Side-chain changes in a nanobody designed against a Lautropia helix-hairpin-helix protein

A site made mostly of loops poses a mixed chemical problem. Exposed backbone groups, charged side chains and small hydrophobic patches lie close together, and a binder has to compensate for the water it displaces from each. The target here was a helix-hairpin-helix domain-containing protein from Lautropia, possibly just one domain of it, and the binder was a nanobody.

Target sequence: MKHAGEKMKDKVSGKASAVSGKTQSTTDASKAGITGKLDLNSASESELAQLPGIGEARAKAIVKGRPYTGKDDLKTKKIIPASVYDKIKDRVIAHQR

Starting nanobody: QVQLQESGGGLVQPGGSLRLSCAASGSIFSRAQMGWYRQDPGKGRELVALINSSGWINYAGSVKGRFTISRDNAKNTVYLEMSSLKPEDTAVYYCNALVQIRRGFYLEFWGQGTQVTVSS

Predicted complex (target, then binder):
């Protein structure tokens, strides 16, 4: 998947060429209704640890608690506090196998 | 530029039926997991039904046996056939698409929603 202003017709990514505050800034995602999200069921620990309020320990807890039927399971399984969930809920999904 | 456009909502009496449609623009449909969610005032969005690109289907327990999700790849459209409707089904219904861009990372698209009202 390429960024930048090549053939945008077939791409799902956001803005052409200029990085949107480097790739998919929240501003560009809001305009297009497109949001890139980490899958709680398949993302790596290192990817999860980059989420706000998620460090190494919480990333490990997320992986240990798989599988998730929906992202709200992070709260119902008490994997993370509600305040942390509120910070990340718009950045994650739970894809079903 | 992917857009999801819902249609088919409206007012219906208890026990009635509605068919919701969600048309997808762009080239993502064949690879997408499509879904229907609904939202009551003051609550988060609740999963109603999912259909992935391989045809696997999942329903929320509250609608199983009453709702049917299906997809028509020729029309880039996903449907929700709702029958035996109850006042508790009253909500704004949203179409959702998940498209994998790499392992563990997805783009998520939402429609703007269509109101379903089941009045007793």
């Amino acid at each position: 998947m390429k960024h930048a202003g090549e053939k945008m017709k077939d791409k799902v990514s956001g803005k052409a060429s200029a990085v949107s505050g480097k790739t998919q800034s929240t501003t560009d995602a809001s305009k297009a209704g497109i949001t890139g999200k980490l899958d709680l069921n398949s993302a790596s620990e290192s990817e999860l640890a980059q989420l706000p309020g998620i460090g190494e320990a919480r990333a490990k807890a997320i992986v240990k608690g798989r599988p998730y039927t929906g992202k709200d399971d992070l709260k119902t399984k008490k994997i993370i506090p509600a305040s942390v969930y509120d910070k990340i809920k718009d950045r994650v999904i739970a894809h079903q196998r | 530029q992917v857009q999801l456009q819902e249609s088919g909502g409206g007012l219906v009496q208890p026990g009635g039926s509605l068919r919701l449609s969600c048309a997808a623009s762009g080239s993502i449909f064949s690879r997408a997991q499509m879904g229907w969610y609904r939202q009551d005032p003051g609550k988060g969005r609740e999963l109603v039904a999912l259909i992935n690109s391989s045809g696997w289907i999942n329903y929320a327990g509250s609608v199983k046996g009453r709702f049917t999700i299906s997809r028509d790849n020729a029309k880039n459209t996903v449907y929700l056939e709702m029958s035996s409707l109850k006042p508790e089904d009253t909500a704004v219904y949203y179409c959702n698409a998940l498209v994998q861009i790499r392992r563990g990372f997805y783009l998520e698209f939402w429609g703007q929603g269509t109101q379903v009202t089941v009045s007793s």

All structures were computed, and each effect reported comes from a model's assessment of the interface rather than from measurement. Residues are numbered sequentially along each chain, not by an antibody scheme.

In the starting model, the nanobody's CDR3 ran along target residues I34 to D39 and also reached E47, I93 and H95. From CDR1, Q33 met the target's H95, and from CDR2, L50 met its Q96. Each trial altered the current lead, initially this starting design, and was compared with it.

Trial 1. With R102Y and Y106L in CDR3, the variant's predicted grip on the target was looser than before. R102 had formed a salt bridge with the target's E47. Y106 had hydrogen-bonded to the target's K37 backbone and to H95, while packing against D39, I93 and H95. The pair removed both a positive charge and an aromatic ring, but the variant could not be placed reliably, and neither change could be blamed alone.

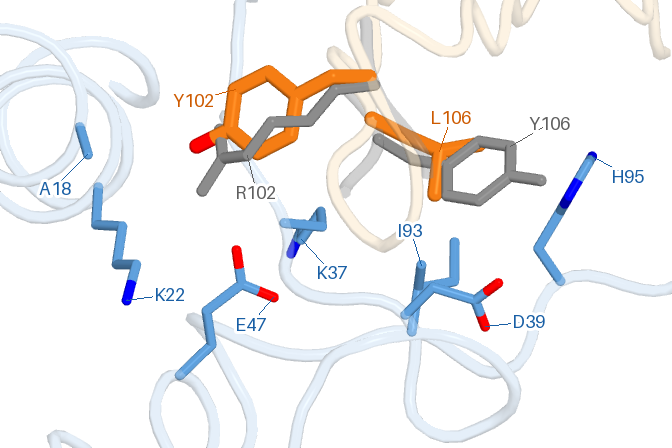
R102Y and Y106L near target K37, D39, E47, I93 and H95, with old side chains gray, new ones orange and target residues blue. These views use one predicted model apiece and draw its polar contacts as dashes; the discussion ignores those that don't recur across predictions.

Trial 2. For the CDR3 double mutant R103M and E108N, predicted binding was greatly diminished. R103 had only grazed the target's S42, S44 and E47, whereas E108 had made a salt bridge with its K37 and a backbone hydrogen bond with T35. Neutral asparagine cannot form that salt bridge, a plausible cost, though the changes were not separated and no dependable pose emerged.

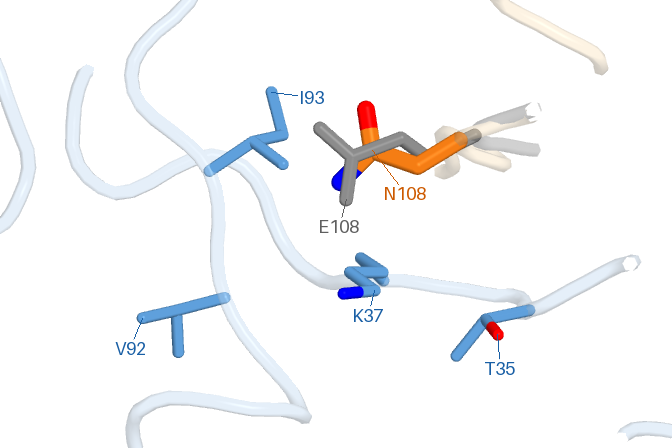
E108N, with the variant laid onto the earlier pose, beside target T35, K37, V92 and I93.

Trial 3. Judged against the current lead, I28R in CDR1 with F105P in CDR3 conferred much weaker modelled binding. I28 had no consistent contact, while F105 had rested against the target's G36, K37 and L38. Proline restricts the backbone and offers less surface than phenylalanine, making it the likelier culprit, but this pair did not isolate it and left the binder's placement uncertain.

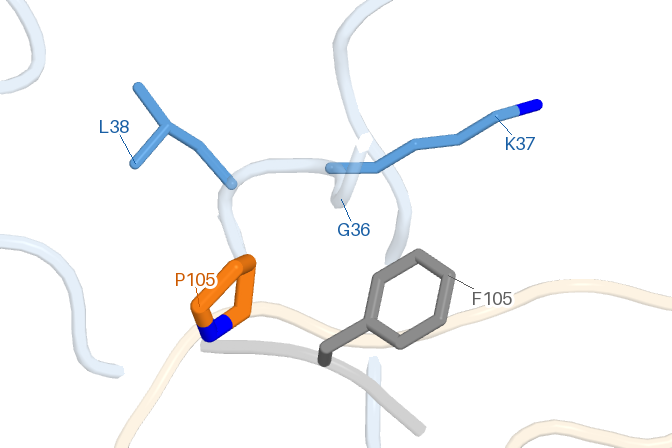
F105P beside target G36, K37 and L38.

Trial 4. In terms of predicted binding, R103P was a step backward. The arginine had scarcely met the target's S42, S44 and E47, yet the variant had no trustworthy pose. So little contact hardly explained the loss; proline may have disturbed the shape of CDR3 beside G104, whose backbone bonded to the target's D39.

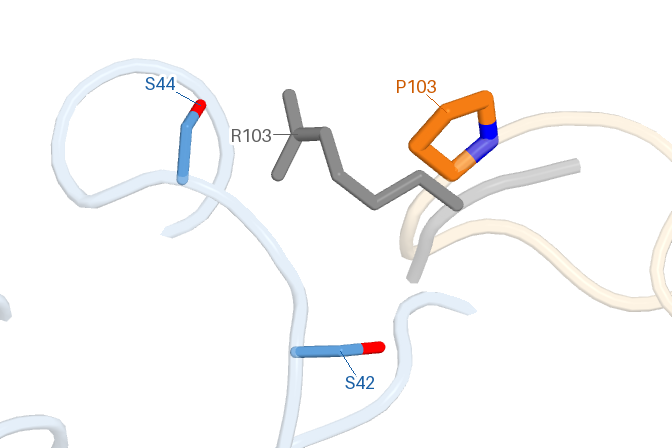
R103P near target S42 and S44.

Trial 5. Modelling suggested that, upon L107V in CDR3, the binder lost affinity for the target. Leucine had brushed the target's T35 and G36, while valine packed against I34 in a shifted pose. The new contact did not account for the decline, although a shorter, beta-branched side chain may have fitted this stretch less well.

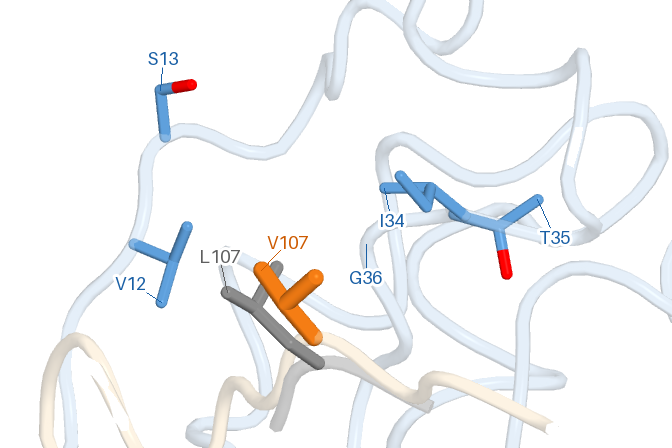
L107V with target V12, S13, I34, T35 and G36.

Trial 6. The computed binding call for L107Y was a gain. Where leucine had made only glancing contact, tyrosine lay against the target's I34, T35 and G36. Its broad ring probably covered this loop better than either leucine or valine, particularly at glycine, where the backbone is exposed. The pose moved and the binder's F105 lost its contact with G36. This variant became the current lead.

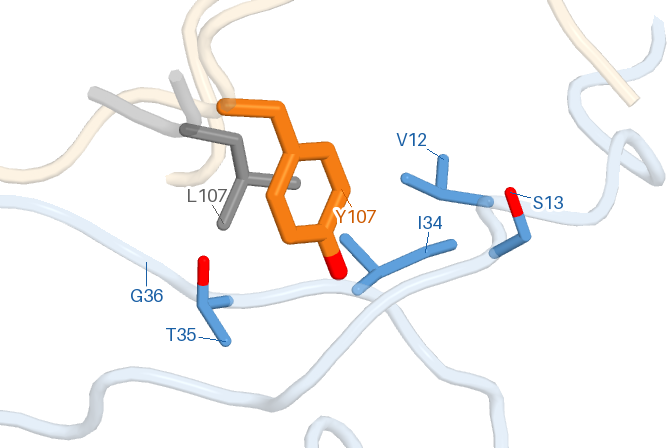
L107Y with target V12, S13, I34, T35 and G36.

Trial 7. The F105L variant's predicted grip was tighter than before. In the current lead, phenylalanine had sat against the target's L38 and E47. With a further shift in pose, leucine packed along G36, K37 and L38, recovering the surface that position 105 had covered at the start. A smaller, more flexible hydrophobic side chain may have fitted better alongside Y107. F105L was carried forward with L107Y.

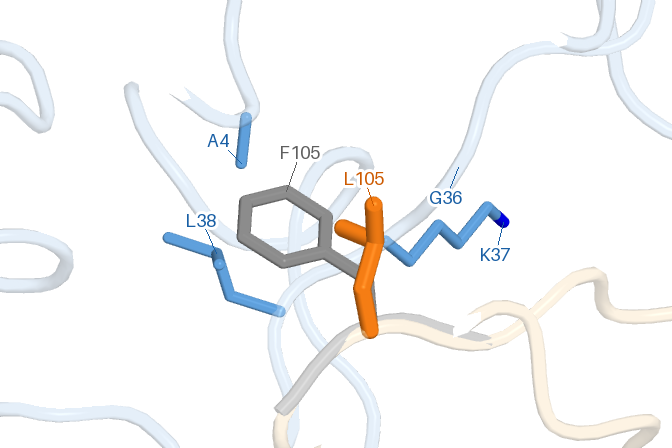
F105L, with the old binder laid onto the new pose, beside target A4, G36, K37 and L38.

Trial 8. In mutant L105P, predicted target binding was sharply diminished. Leucine's packing on the target's G36, K37 and L38 gave way to a complex that could not be modelled with confidence. Proline acted alone this time, supporting the suspicion from trial 3. It probably distorted the backbone between G104 and Y106, both of which hydrogen-bonded to the target's main chain.

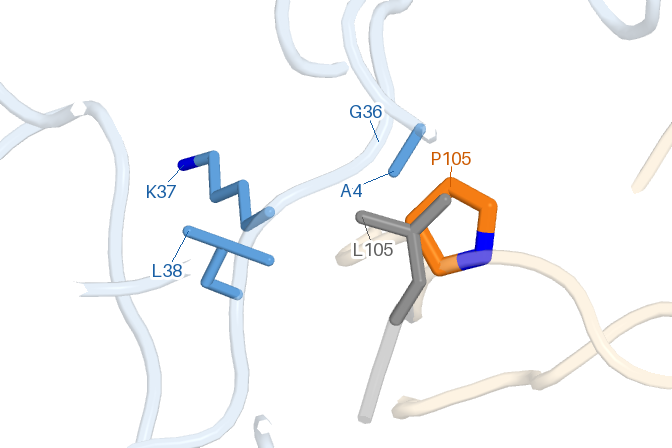
L105P, with the variant laid onto the earlier pose, beside target A4, G36, K37 and L38.

Trial 9. Judged against the current lead, L50I in CDR2 with R102L in CDR3 conferred no appreciable change in predicted binding. Isoleucine packed on the target's Q96 as leucine had. Position 102 gave up its salt bridge with the target's E47 and only skimmed G5 in a shifted pose. The bridge therefore seemed dispensable, unless something else compensated. Neither change was kept.

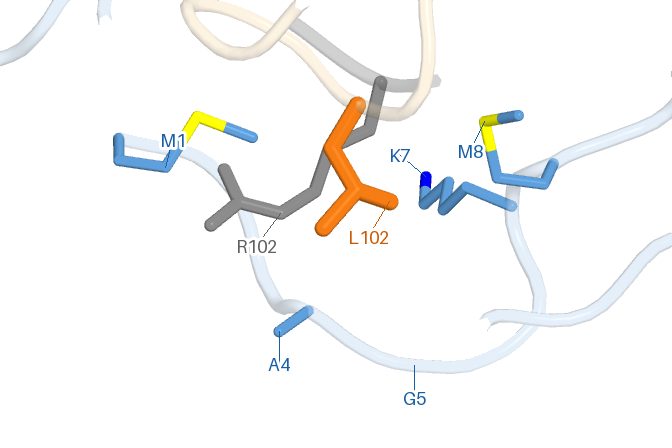
R102L, with the old binder laid onto the new pose, near target M1, A4, G5, K7 and M8.

Trial 10. In terms of modelled binding, L98I in CDR3 was a setback. Leucine had touched both I93 and H95 of the target, but isoleucine kept only I93 as the pose adjusted. The two side chains are the same size, so moving the branch closer to the backbone probably cost the reach toward the histidine.

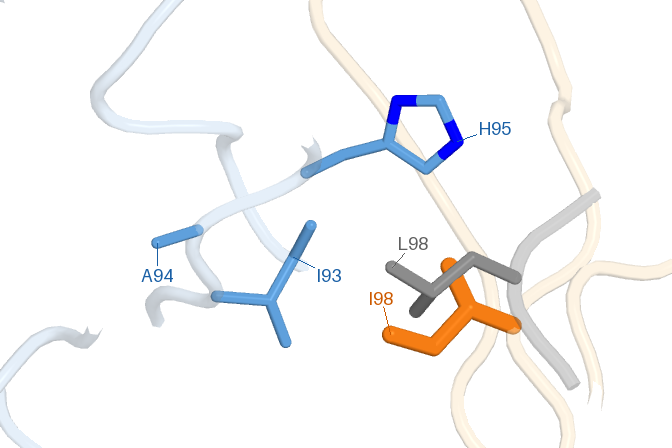
L98I beside target I93, A94 and H95.

Trial 11. Modelling suggested that G104N in CDR3 cost the binder affinity. Glycine had used its backbone to hydrogen-bond with the target's D39 and S42. Asparagine kept the D39 bond, bonded to S42 and E47, and packed against A43 and E47. However, the pose shifted, the binder's R102 lost its salt bridge to E47, and its F109 left the target's I34. Making room for a side chain apparently cost more than the added contacts returned.

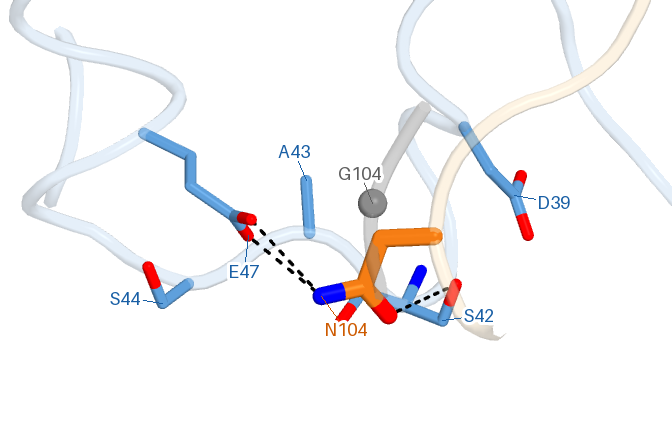
G104N among target D39, S42, A43, S44 and E47.

Trial 12. The computed binding call for E108W was a large loss. Glutamate had packed against the target's K37 and I93 and paired with the charge of K37. Tryptophan is bulky and neutral, and the variant found no reliable placement. Since the much smaller asparagine had also accompanied a large loss in trial 2, the missing negative charge was the simplest shared explanation.

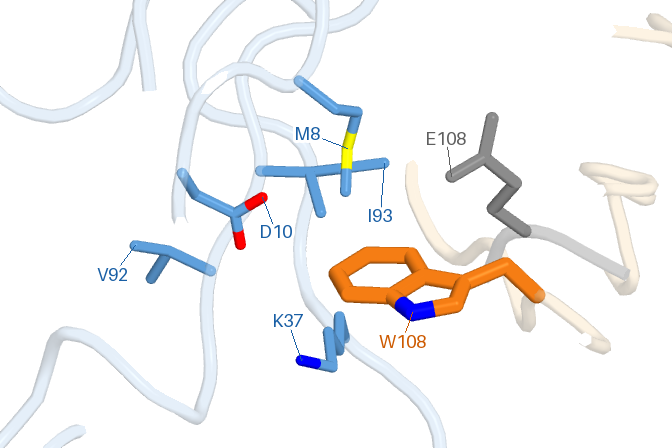
E108W near target M8, D10, K37, V92 and I93.

Trial 13. With N52S in CDR2, the predicted grip was essentially no tighter or looser than before. Asparagine had made only marginal contact with the target's Q96 and R97, and serine made none that persisted as the pose moved. This edge position seemed to contribute little, and the current lead stayed as it was.

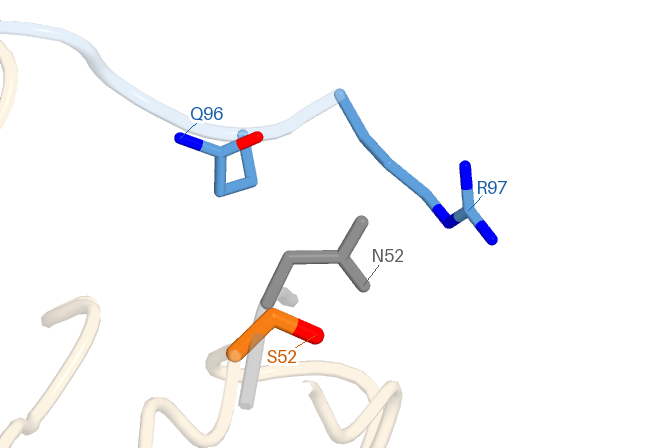
N52S near target Q96 and R97.

Trial 14. For the double mutant Q33E in CDR1 and V99L in CDR3, predicted binding was enhanced. Glutamine had packed on the target's H95 and Q96 and bonded to the Q96 backbone. Glutamate instead hydrogen-bonded to H95 and packed against it, while the pose shifted and the binder's W56 came off Q96. A carboxylate is a good partner for a histidine NH. Position 99 had no lasting target contact with either residue, but an indirect effect on CDR3 remained possible, so the credit belonged to the pair. Both changes entered the current lead.

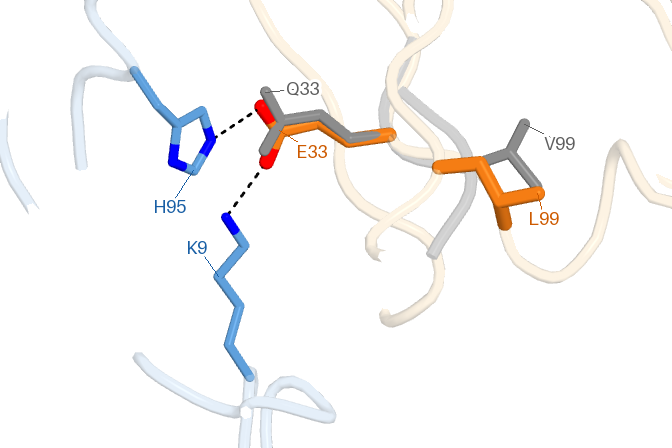
Q33E and V99L, with the old binder laid onto the new pose, shown with target K9 and H95.

Trial 15. Judged against the current lead, E33Y conferred diminished binding in the model. Tyrosine still packed on the target's H95 but lacked glutamate's hydrogen bond, and in the altered pose the binder's Y106 lost its own bond to H95. This suggested that the histidine was better served by a suitably placed polar partner than by another ring.

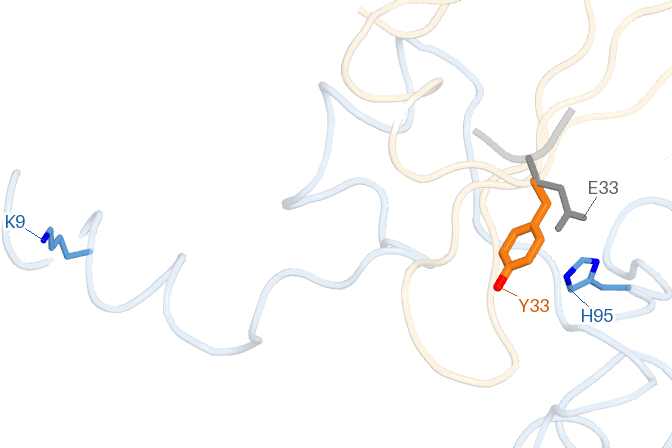
E33Y with target K9 and H95.

Trial 16. In terms of predicted binding, G104L was a long step backward. Glycine had bonded backbone to backbone with the target's D39, and with leucine no convincing pose remained. Together with the asparagine result, this suggested that the position had little room for a side chain, or needed a backbone conformation most accessible to glycine.

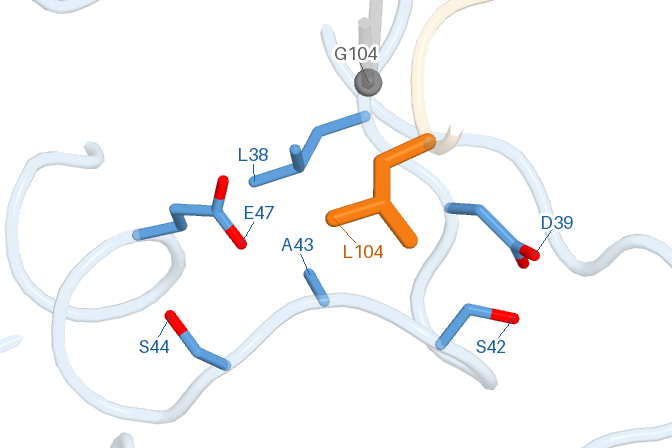
G104L among target L38, D39, S42, A43, S44 and E47.

Trial 17. Modelling suggested that, upon Q100S and Y106L in CDR3, the binder lost much of its affinity. Position 100 had no regular contact with the target before or after. In a shifted pose, L106 kept the backbone bond to the target's K37 and the packing on D39, but lost tyrosine's contacts with I93 and H95, including the hydrogen bond. Those losses probably contributed, though this trial could not apportion the effect.

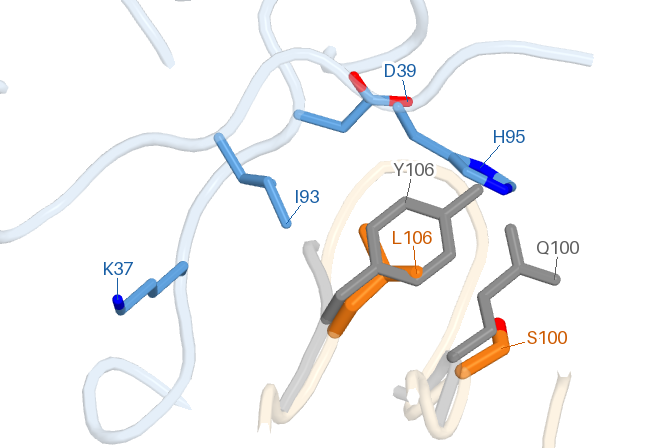
Y106L and Q100S, with the old binder laid onto the new pose, shown with target K37, D39, I93 and H95.

Trial 18. The computed binding call for L98V with Y106F was a loss. The pose moved, and valine, like isoleucine earlier, touched the target's I93 but not H95. Phenylalanine preserved tyrosine's packing and its backbone bond to the target's K37 but, lacking the hydroxyl, made no hydrogen bond to H95. Each change removed a contact with that histidine, so either or both could have been responsible.

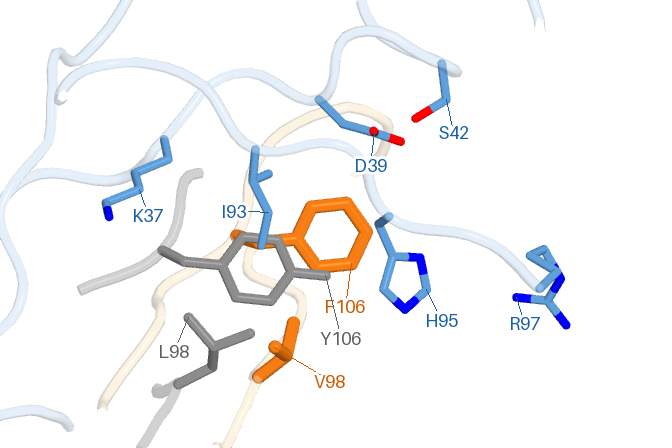
Y106F and L98V with target K37, D39, S42, I93, H95 and R97.

Trial 19. The Y106L variant's predicted grip was looser than before. Leucine held the backbone bond to the target's K37 and packed on D39 and H95, but in the shifted pose it lost I93 and the hydrogen bond to H95. Tyrosine's ring and hydroxyl thus appeared useful in their own right. The decline was smaller than in trial 17, suggesting that Q100S had added an indirect cost there.

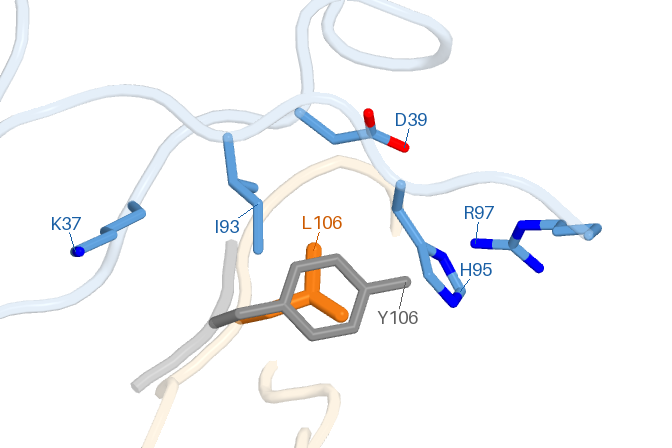
Y106L with target K37, D39, I93, H95 and R97.

The best design overall came from trial 14 and carried Q33E, V99L, F105L and L107Y. Its interface was modelled with confidence, and its predicted binding was far better than that of the starting nanobody.

Final nanobody: QVQLQESGGGLVQPGGSLRLSCAASGSIFSRAEMGWYRQDPGKGRELVALINSSGWINYAGSVKGRFTISRDNAKNTVYLEMSSLKPEDTAVYYCNALLQIRRGLYYEFWGQGTQVTVSS

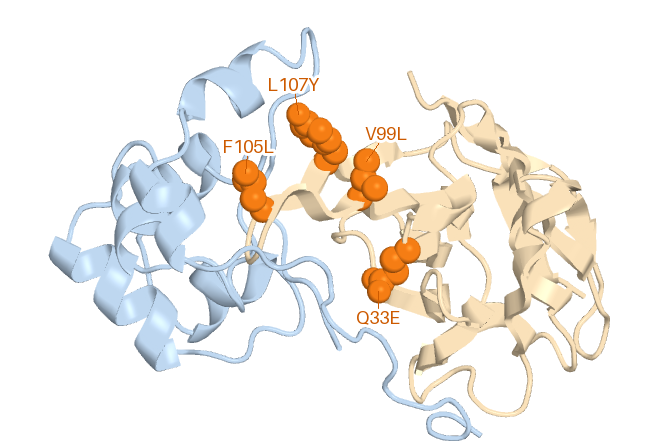
The whole final complex, with the target pale blue, the binder pale orange and the side chains that differ from the start as orange spheres.

Along the target's I34 to D39 loop, the predictions favored a CDR3 that paired with the backbone through G104 and Y106 and covered the nearby surface closely. That meant glycine at binder position 104, leucine at 105 against G36 to L38, and tyrosine at 107 across I34 to G36. The binder's F109 added packing on I34, and its acidic E108 complemented K37.

Around the target's I93 and H95, they favored leucine at binder position 98 to reach both residues, tyrosine at 106 to pack and hydrogen-bond, and glutamate at 33 as another polar partner for the histidine. The binder's L47 and W56 met the target's Q96 and R97 at the edge, while positions 50, 52 and 102 tolerated some substitution. The predictions argued against proline at 103 or 105, a side chain at 104, beta-branched residues at 98 or 107, loss of the negative charge at 108, and changes that gave up hydrogen bonds to the target's H95.